# Designing a nanobody against a clostridial Se/S carrier-like protein

The target is a putative Se/S carrier protein-like domain-containing protein from Clostridia, possibly just one domain of it. The site combines a largely helical stretch with a later helix and its adjoining loop.

Target sequence: MEKYYLITFENSSGAMKTERYLKAQNFRLAVMPTPTYITKSCGISIRVEEEQGEKVKQLLERGETIYKNLYKKEENEMRKIL

Starting nanobody: QVQLVESGGGLVQAGGSLRLSCAVSGRTDGLAVLGWFRQAPGKEREFVAGINVFIDKTYVADSAKGRFTISRDNAKNSVYLQMDSLKPEDTALYYCAASEKPLRRSEFRAENFQYWGQGTQVTVSS

Modelled complex:
Amino acid sequence: MEKYYLITFENSSGAMKTERYLKAQNFRLAVMPTPTYITKSCGISIRVEEEQGEKVKQLLERGETIYKNLYKKEENEMRKIL
Amino acid sequence: QVQLVESGGGLVQAGGSLRLSCAVSGRTDGLAVLGWFRQAPGKEREFVAGINVFIDKTYVADSAKGRFTISRDNAKNSVYLQMDSLKPEDTALYYCAASEKPLRRSEFRAENFQYWGQGTQVTVSS
């Protein structure tokens, strides 16, 4: 029963930049392939654990960082948050 | 762990130009904004220009709008301030600064920057 947040990107360059930044800000994260039901293009995504989700959401919604969308994974669904 | 080293200051006549440089080194992955502040004698440190390192969006204070341009060199971890049409009131100690927060325009205040250089003096004579 996995709950987490997923950050998607337009390209790998943006994903790498954001990953390095979030690591430097002491986020616990994992790089993973973007699920194909979200996009057919090969993509790199960043998984962030649920307890850090609100912090990540607040950071991303400011519009001053690189990302495409933010999703929340709950039980059996992936819901777009941003 | 972040070091900022300014250069390019000096004496210039009004109407002239200078280009300031700031070399950024150390743990730079956690930085979100690079910028320039200045402090004239007897005044508070004020924002001059800033750049978001993710999207290269730039911000310039109203007092410098149209005259100063901030830019980055992606490969050299350097930020520049091109100063044109200089006026005596631009005379100040210019500081390079960096923030770990991806700041919005209203947040470009000294309190939101964690790393500072030593400053480089710019003196504009009449």
């Amino acid at each position: 029963m996995e709950k987490y947040y997923l950050i998607t990107f337009e390209n790998s360059s943006g994903a790498m930049k954001t990953e390095r930044y979030l690591k430097a800000q002491n986020f616990r994260l994992a790089v993973m392939p973007t699920p194909t039901y979200i996009t057919k293009s090969c993509g790199i995504s960043i998984r962030v654990e649920e307890e850090q989700g609100e912090k990540v959401k607040q950071l991303l919604e400011r519009g001053e960082t690189i990302y495409k969308n933010l999703y929340k994974k709950e039980e059996n669904e992936m819901r777009k948050i941003l | 762990q972040v070091q900022l080293v300014e250069s390019g200051g000096g004496l210039v006549q009004a109407g002239g130009s200078l280009r300031l440089s700031c070399a950024v080194s150390g743990r730079t992955d956690g930085l979100a904004v690079l910028g320039w502040f200045r402090q004239a004698p007897g005044k508070e440190r004020e924002f001059v220009a800033g750049i978001n390192v993710f999207i290269d969006k730039t911000y310039v204070a109203d007092s410098a709008k149209g005259r100063f341009t901030i830019s980055r060199d992606n490969a050299k971890n350097s930020v520049y301030l091109q100063m044109d049409s200089l006026k005596p009131e631009d005379t100040a100690l210019y500081y390079c600064a960096a923030s770990e927060k991806p700041l919005r325009r209203s947040e470009f205040r000294a309190e939101n920057f964690q790393y500072w250089g030593q400053g480089t003096q710019v003196t504009v004579s009449s």

Numbering runs sequentially along each chain, not by an antibody scheme. The target's site comprises helical K17, T18, R20, Y21, A24, Q25, L59, E61 and R62, plus loop residues E64, T65 and I66.

All structures and binding effects here come from computation rather than measurement. Each design changes the incumbent, the best nanobody so far.

## N52->S and F54->Y

Q: What happens when CDR2 takes N52->S and F54->Y?

A: Predicted affinity falls sharply. In the starting design, N52 hydrogen-bonds to target E64, including its backbone, while F54 rests against target Y21, T65 and I66. Serine may be too short, or tyrosine's hydroxyl hard to accommodate, but the variant has no reliable pose to tell us.

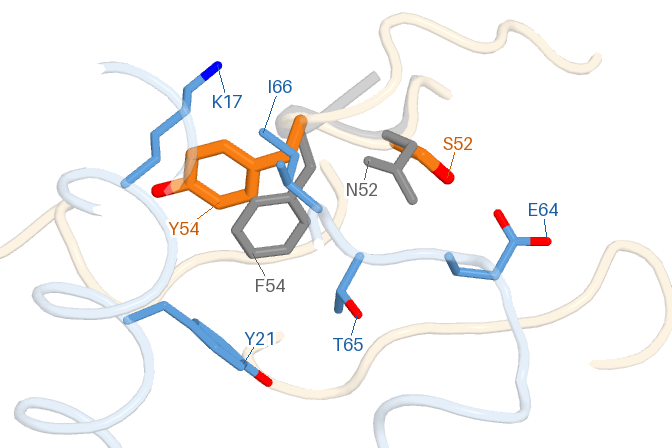
N52->S and F54->Y overlaid on the incumbent's pose near target Y21, E64, T65 and I66, with old side chains gray, new ones orange and target residues blue. Here and below, any dashes link polar atoms that lie close in one sampled model; the text counts only contacts that most of the models share.

## D29->Y and E100->D

Q: How does D29->Y in CDR1 fare with E100->D in CDR3?

A: It comes out far behind in the prediction. D29 lies against target R20, and E100's backbone hydrogen-bonds to target Y21. Tyrosine removes a charge that complements arginine, and aspartate shortens the reach at 100. The new placement is uncertain, so either could be responsible.

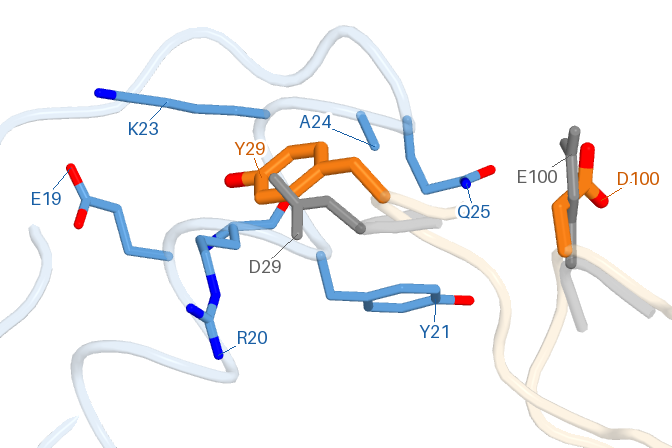
D29->Y and E100->D near target R20, Y21, A24 and Q25.

## D29->G and L31->V

Q: What follows from D29->G and L31->V, both in CDR1?

A: Predicted affinity falls, and no dependable pose emerges. Glycine leaves no side chain to meet target R20 and may loosen the loop. L31 only grazes target Y21, so valine's effect is harder to judge.

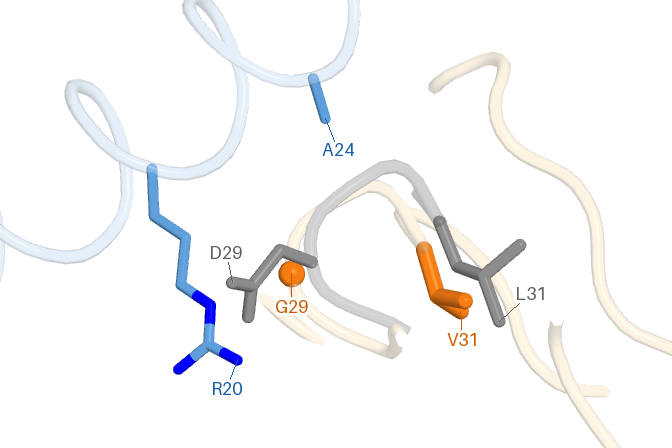
D29->G and L31->V near target R20 and A24.

## I55->T

Q: What does I55->T do by itself in CDR2?

A: Predicted affinity rises, making this the incumbent. I55 brushes target E64 and I66, whereas threonine brushes only E64. A smaller polar residue may suit this acidic edge, though no new bond explains the gain.

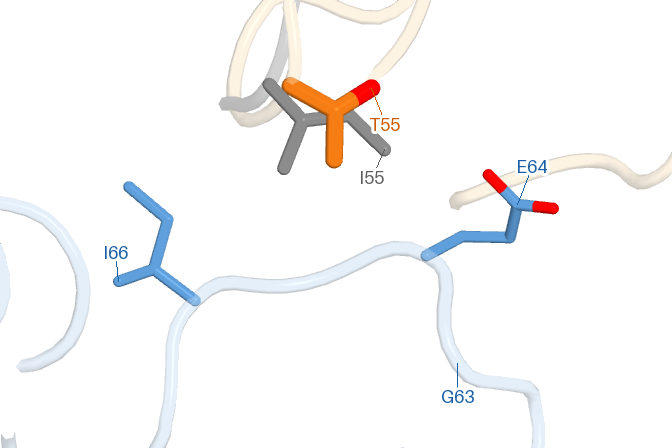
I55->T near target E64 and I66.

## G30->S and P102->R

Q: Where do G30->S in CDR1 and P102->R in CDR3 leave the design?

A: Far behind in the prediction, with its placement unresolved. G30's backbone hydrogen-bonds to target Q25. P102 nestles against target L59, E64 and T65 and makes a backbone hydrogen bond to R62. Arginine could crowd that spot and repel R62, although serine may contribute too.

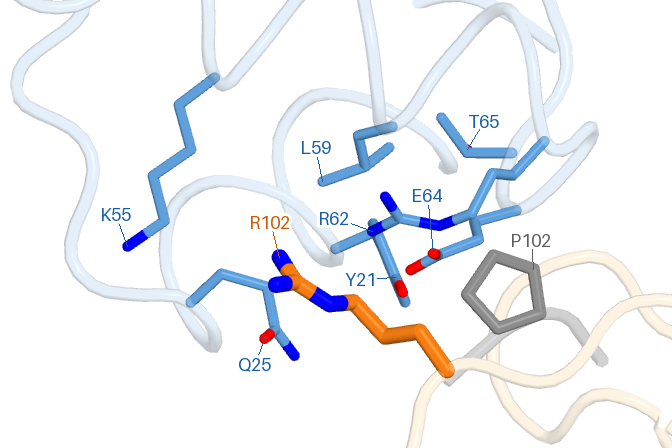
P102->R near target L59, R62, E64 and T65.

## F54->H and Y59->S

Q: How does CDR2 respond to F54->H and Y59->S?

A: Predicted affinity falls steeply. Histidine offers a smaller, more polar ring to target Y21, T65 and I66, and serine probably cannot reach target E64, which binder Y59 hydrogen-bonds. Without a trustworthy pose, these remain inferences.

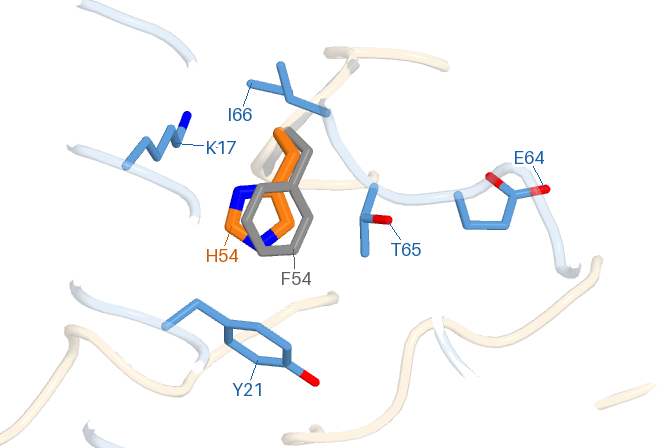
F54->H overlaid on the incumbent's pose near target Y21, T65 and I66.

## P102->R and R104->W

Q: What if CDR3 combines P102->R with R104->W?

A: The design lands far behind in the prediction. Binder R104 leans on target R62 despite their shared charge. Tryptophan removes that charge, but arginine adds one at 102 and sacrifices proline's compact ring. The model cannot place this variant with confidence.

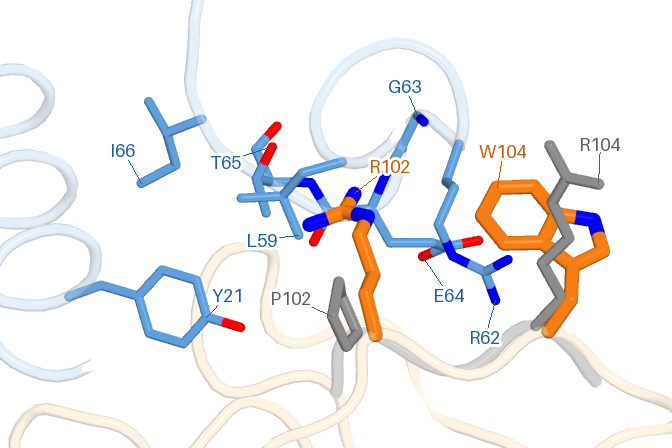
P102->R and R104->W overlaid on the incumbent's pose near target L59, R62, E64 and T65.

## D29->Y and R104->T

Q: And D29->Y in CDR1 with R104->T in CDR3?

A: Predicted affinity falls. Y29 touches target A24 as well as R20, while T104 sits against target E64 instead of R62. Losing aspartate's charge or arginine's long contact surface may outweigh the relief from repulsion.

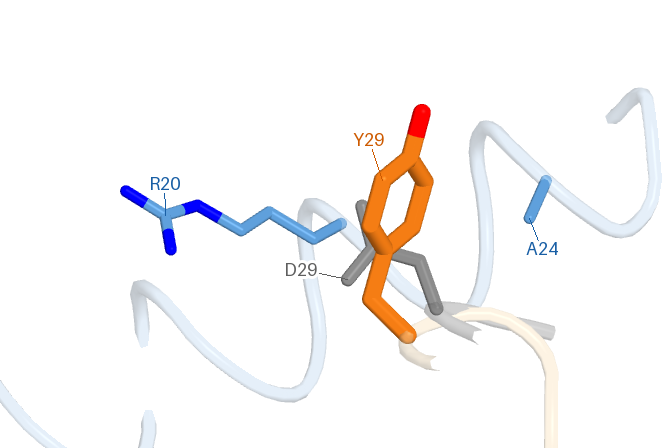
D29->Y near target R20 and A24.

## G30->A and K101->L

Q: What comes of G30->A in CDR1 and K101->L in CDR3?

A: This design comes out ahead in the prediction and becomes the incumbent. A30 keeps the backbone hydrogen bond to target Q25, and L101, like lysine, only skims target Y21. Elsewhere, binder R27 gains a hydrogen bond to target A24's backbone, and E100 gains one to Q25. Alanine may steady CDR1, and leucine removes a positive charge near target R62, but their effects cannot be separated.

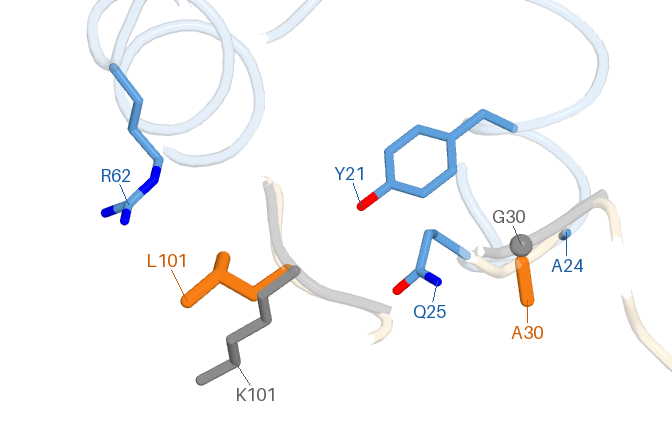
G30->A and K101->L near target Y21, A24, Q25 and R62.

## R27->I and Y59->V

Q: How do R27->I in CDR1 and Y59->V in CDR2 compare with the incumbent?

A: Predicted affinity falls a long way, and the pose is uncertain. Neither new side chain can hydrogen-bond, so R27's link to target A24's backbone and Y59's to target E64 cannot be reproduced. Either loss could matter.

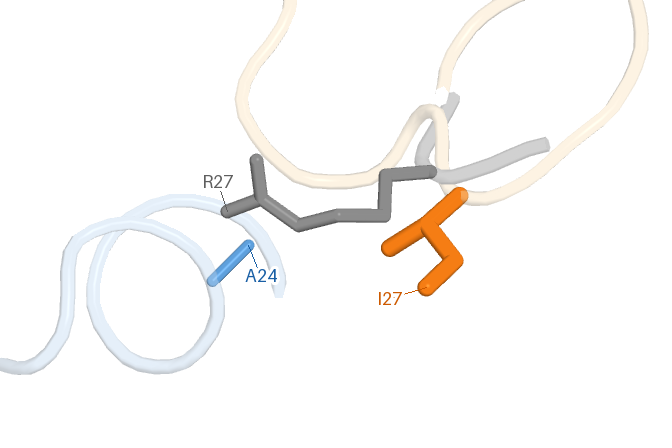
R27->I overlaid on the incumbent's pose near target A24.

## A32->S

Q: What is the effect of A32->S alone in CDR1?

A: It finishes far behind in the prediction, without a convincing pose. A32's methyl group presses on target Y21. Serine is scarcely larger, suggesting that its hydroxyl suits this nonpolar contact poorly.

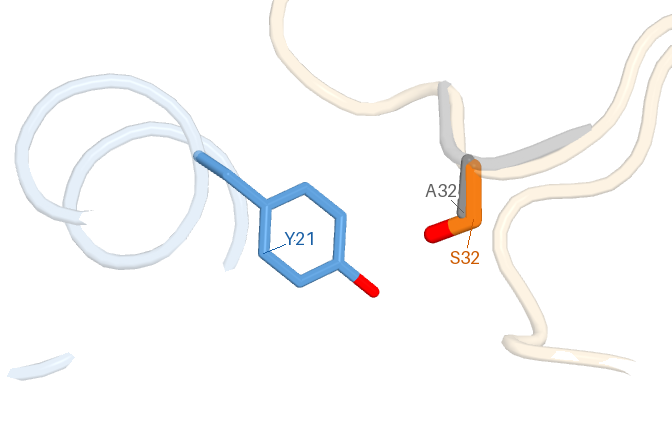
A32->S overlaid on the incumbent's pose near target Y21.

## A32->L

Q: What about A32->L at the same position?

A: Predicted affinity again falls heavily, with no secure placement. Leucine is nonpolar but much bulkier. Together with serine, it suggests that the space against target Y21 needs something both small and nonpolar.

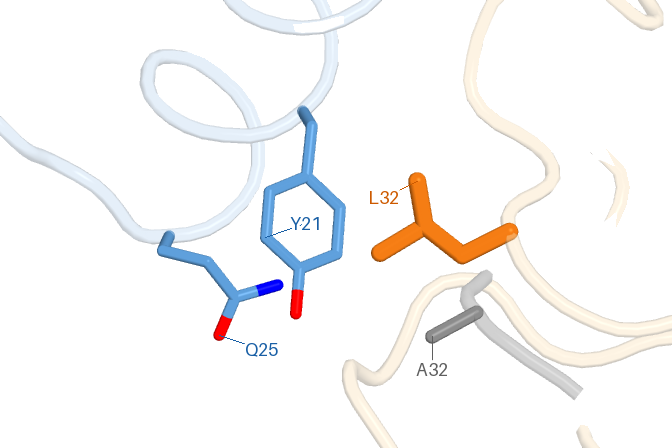
A32->L near target Y21 and Q25.

## L101->H and P102->L

Q: How does CDR3 take L101->H and P102->L?

A: The design comes out far behind in the prediction. H101 still just grazes target Y21. L102 keeps target L59, T65 and the backbone bond to R62, but leaves E64. Binder N52 also loses a hydrogen bond to E64, F54 loses contact with T65, and E100 loses its bond to Q25. Replacing rigid proline may shift the wider interface, though histidine could share the blame.

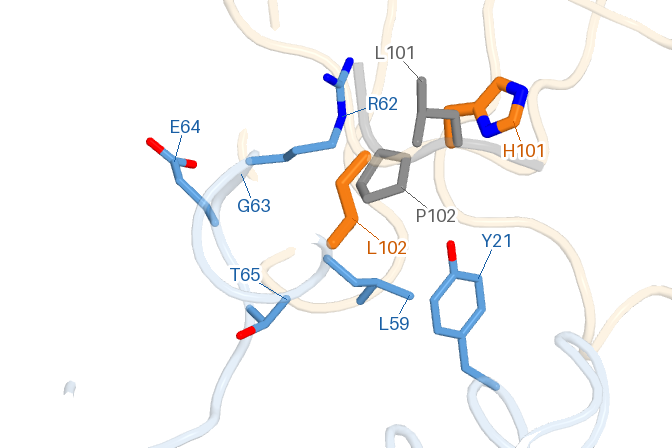
L101->H and P102->L near target Y21, L59, R62, E64 and T65.

## A32->P and L101->Y

Q: What results from A32->P in CDR1 with L101->Y in CDR3?

A: A large fall in predicted affinity, and an unreliable pose. Proline may distort the backbone where alanine meets target Y21, consistent with the other changes at 32. Tyrosine also adds bulk near that same target ring.

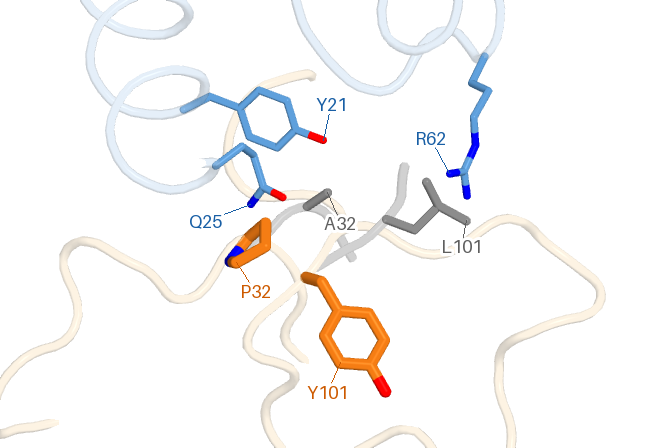
A32->P and L101->Y near target Y21, Q25 and R62.

## V53->T and Y59->H

Q: Where do V53->T and Y59->H in CDR2 lead?

A: Predicted affinity rises sharply, and this becomes the incumbent. V53 hardly meets target K17, but similarly shaped threonine hydrogen-bonds to it. The like-charge approach between K17 and binder framework R72 also disappears. H59 gives up tyrosine's bond to target E64 and makes no lasting contact, so that bond is dispensable here. Better chemistry around K17 plausibly explains the gain, although neither change is tested alone.

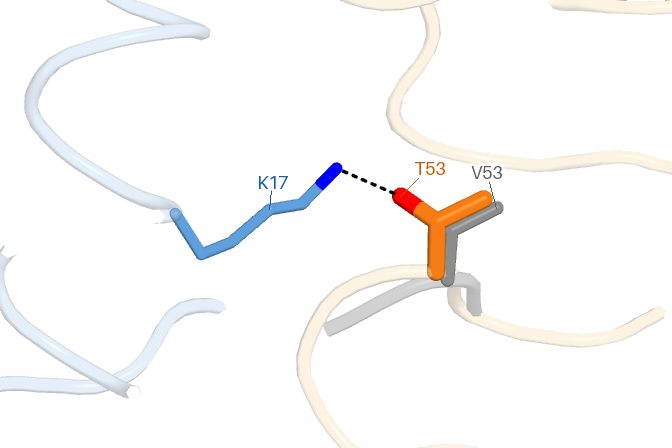
V53->T near target K17.

## D29->N and T53->R

Q: How does D29->N in CDR1 fare with T53->R in CDR2?

A: It falls far behind in the prediction, with no clear pose. D29 now forms a salt bridge with target R20, which neutral asparagine cannot. Arginine replaces threonine's hydrogen bond with a positive charge facing target K17. Both plausibly hurt.

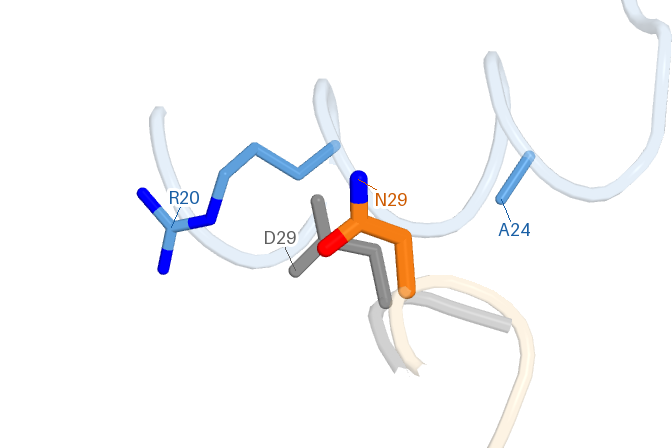
D29->N overlaid on the incumbent's pose near target R20 and A24.

## What this target wants

The best design carries G30->A, V53->T, I55->T, Y59->H and K101->L. It comes out far ahead of the start in the prediction, with a confidently modelled interface.

Final nanobody: QVQLVESGGGLVQAGGSLRLSCAVSGRTDALAVLGWFRQAPGKEREFVAGINTFTDKTHVADSAKGRFTISRDNAKNSVYLQMDSLKPEDTALYYCAASELPLRRSEFRAENFQYWGQGTQVTVSS

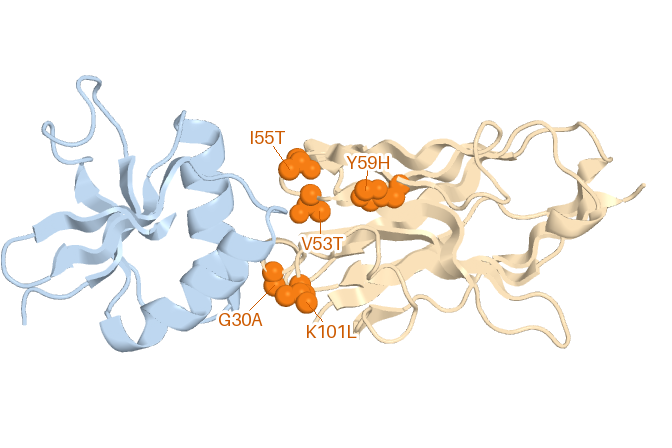
The final complex, with the target pale blue, the binder pale orange and side chains that differ from the start as orange spheres.

The predictions favor a close-fitting nonpolar core: small A32 against target Y21, aromatic F54 across target K17, Y21, T65 and I66, and compact P102 against target L59, E64 and T65. Binder L101 adds packing on target R62.

Around that core, they favor matched polar partners. Binder T53 hydrogen-bonds to target K17, N52 to E64, and E100 to Y21 and Q25. Binder R27 reaches target A24's backbone, while small A30 bonds through its own backbone to Q25. Acidic D29 and E107 form salt bridges with target R20 and R62, and R104 bonds to R62's backbone. At the edge, threonine is preferred to isoleucine at 55.

The clearest thing to avoid is polarity or bulk at binder position 32. The predictions also discourage replacing F54 or P102, removing D29's charge, or placing arginine at 53, though those lessons come from paired changes and are less certain.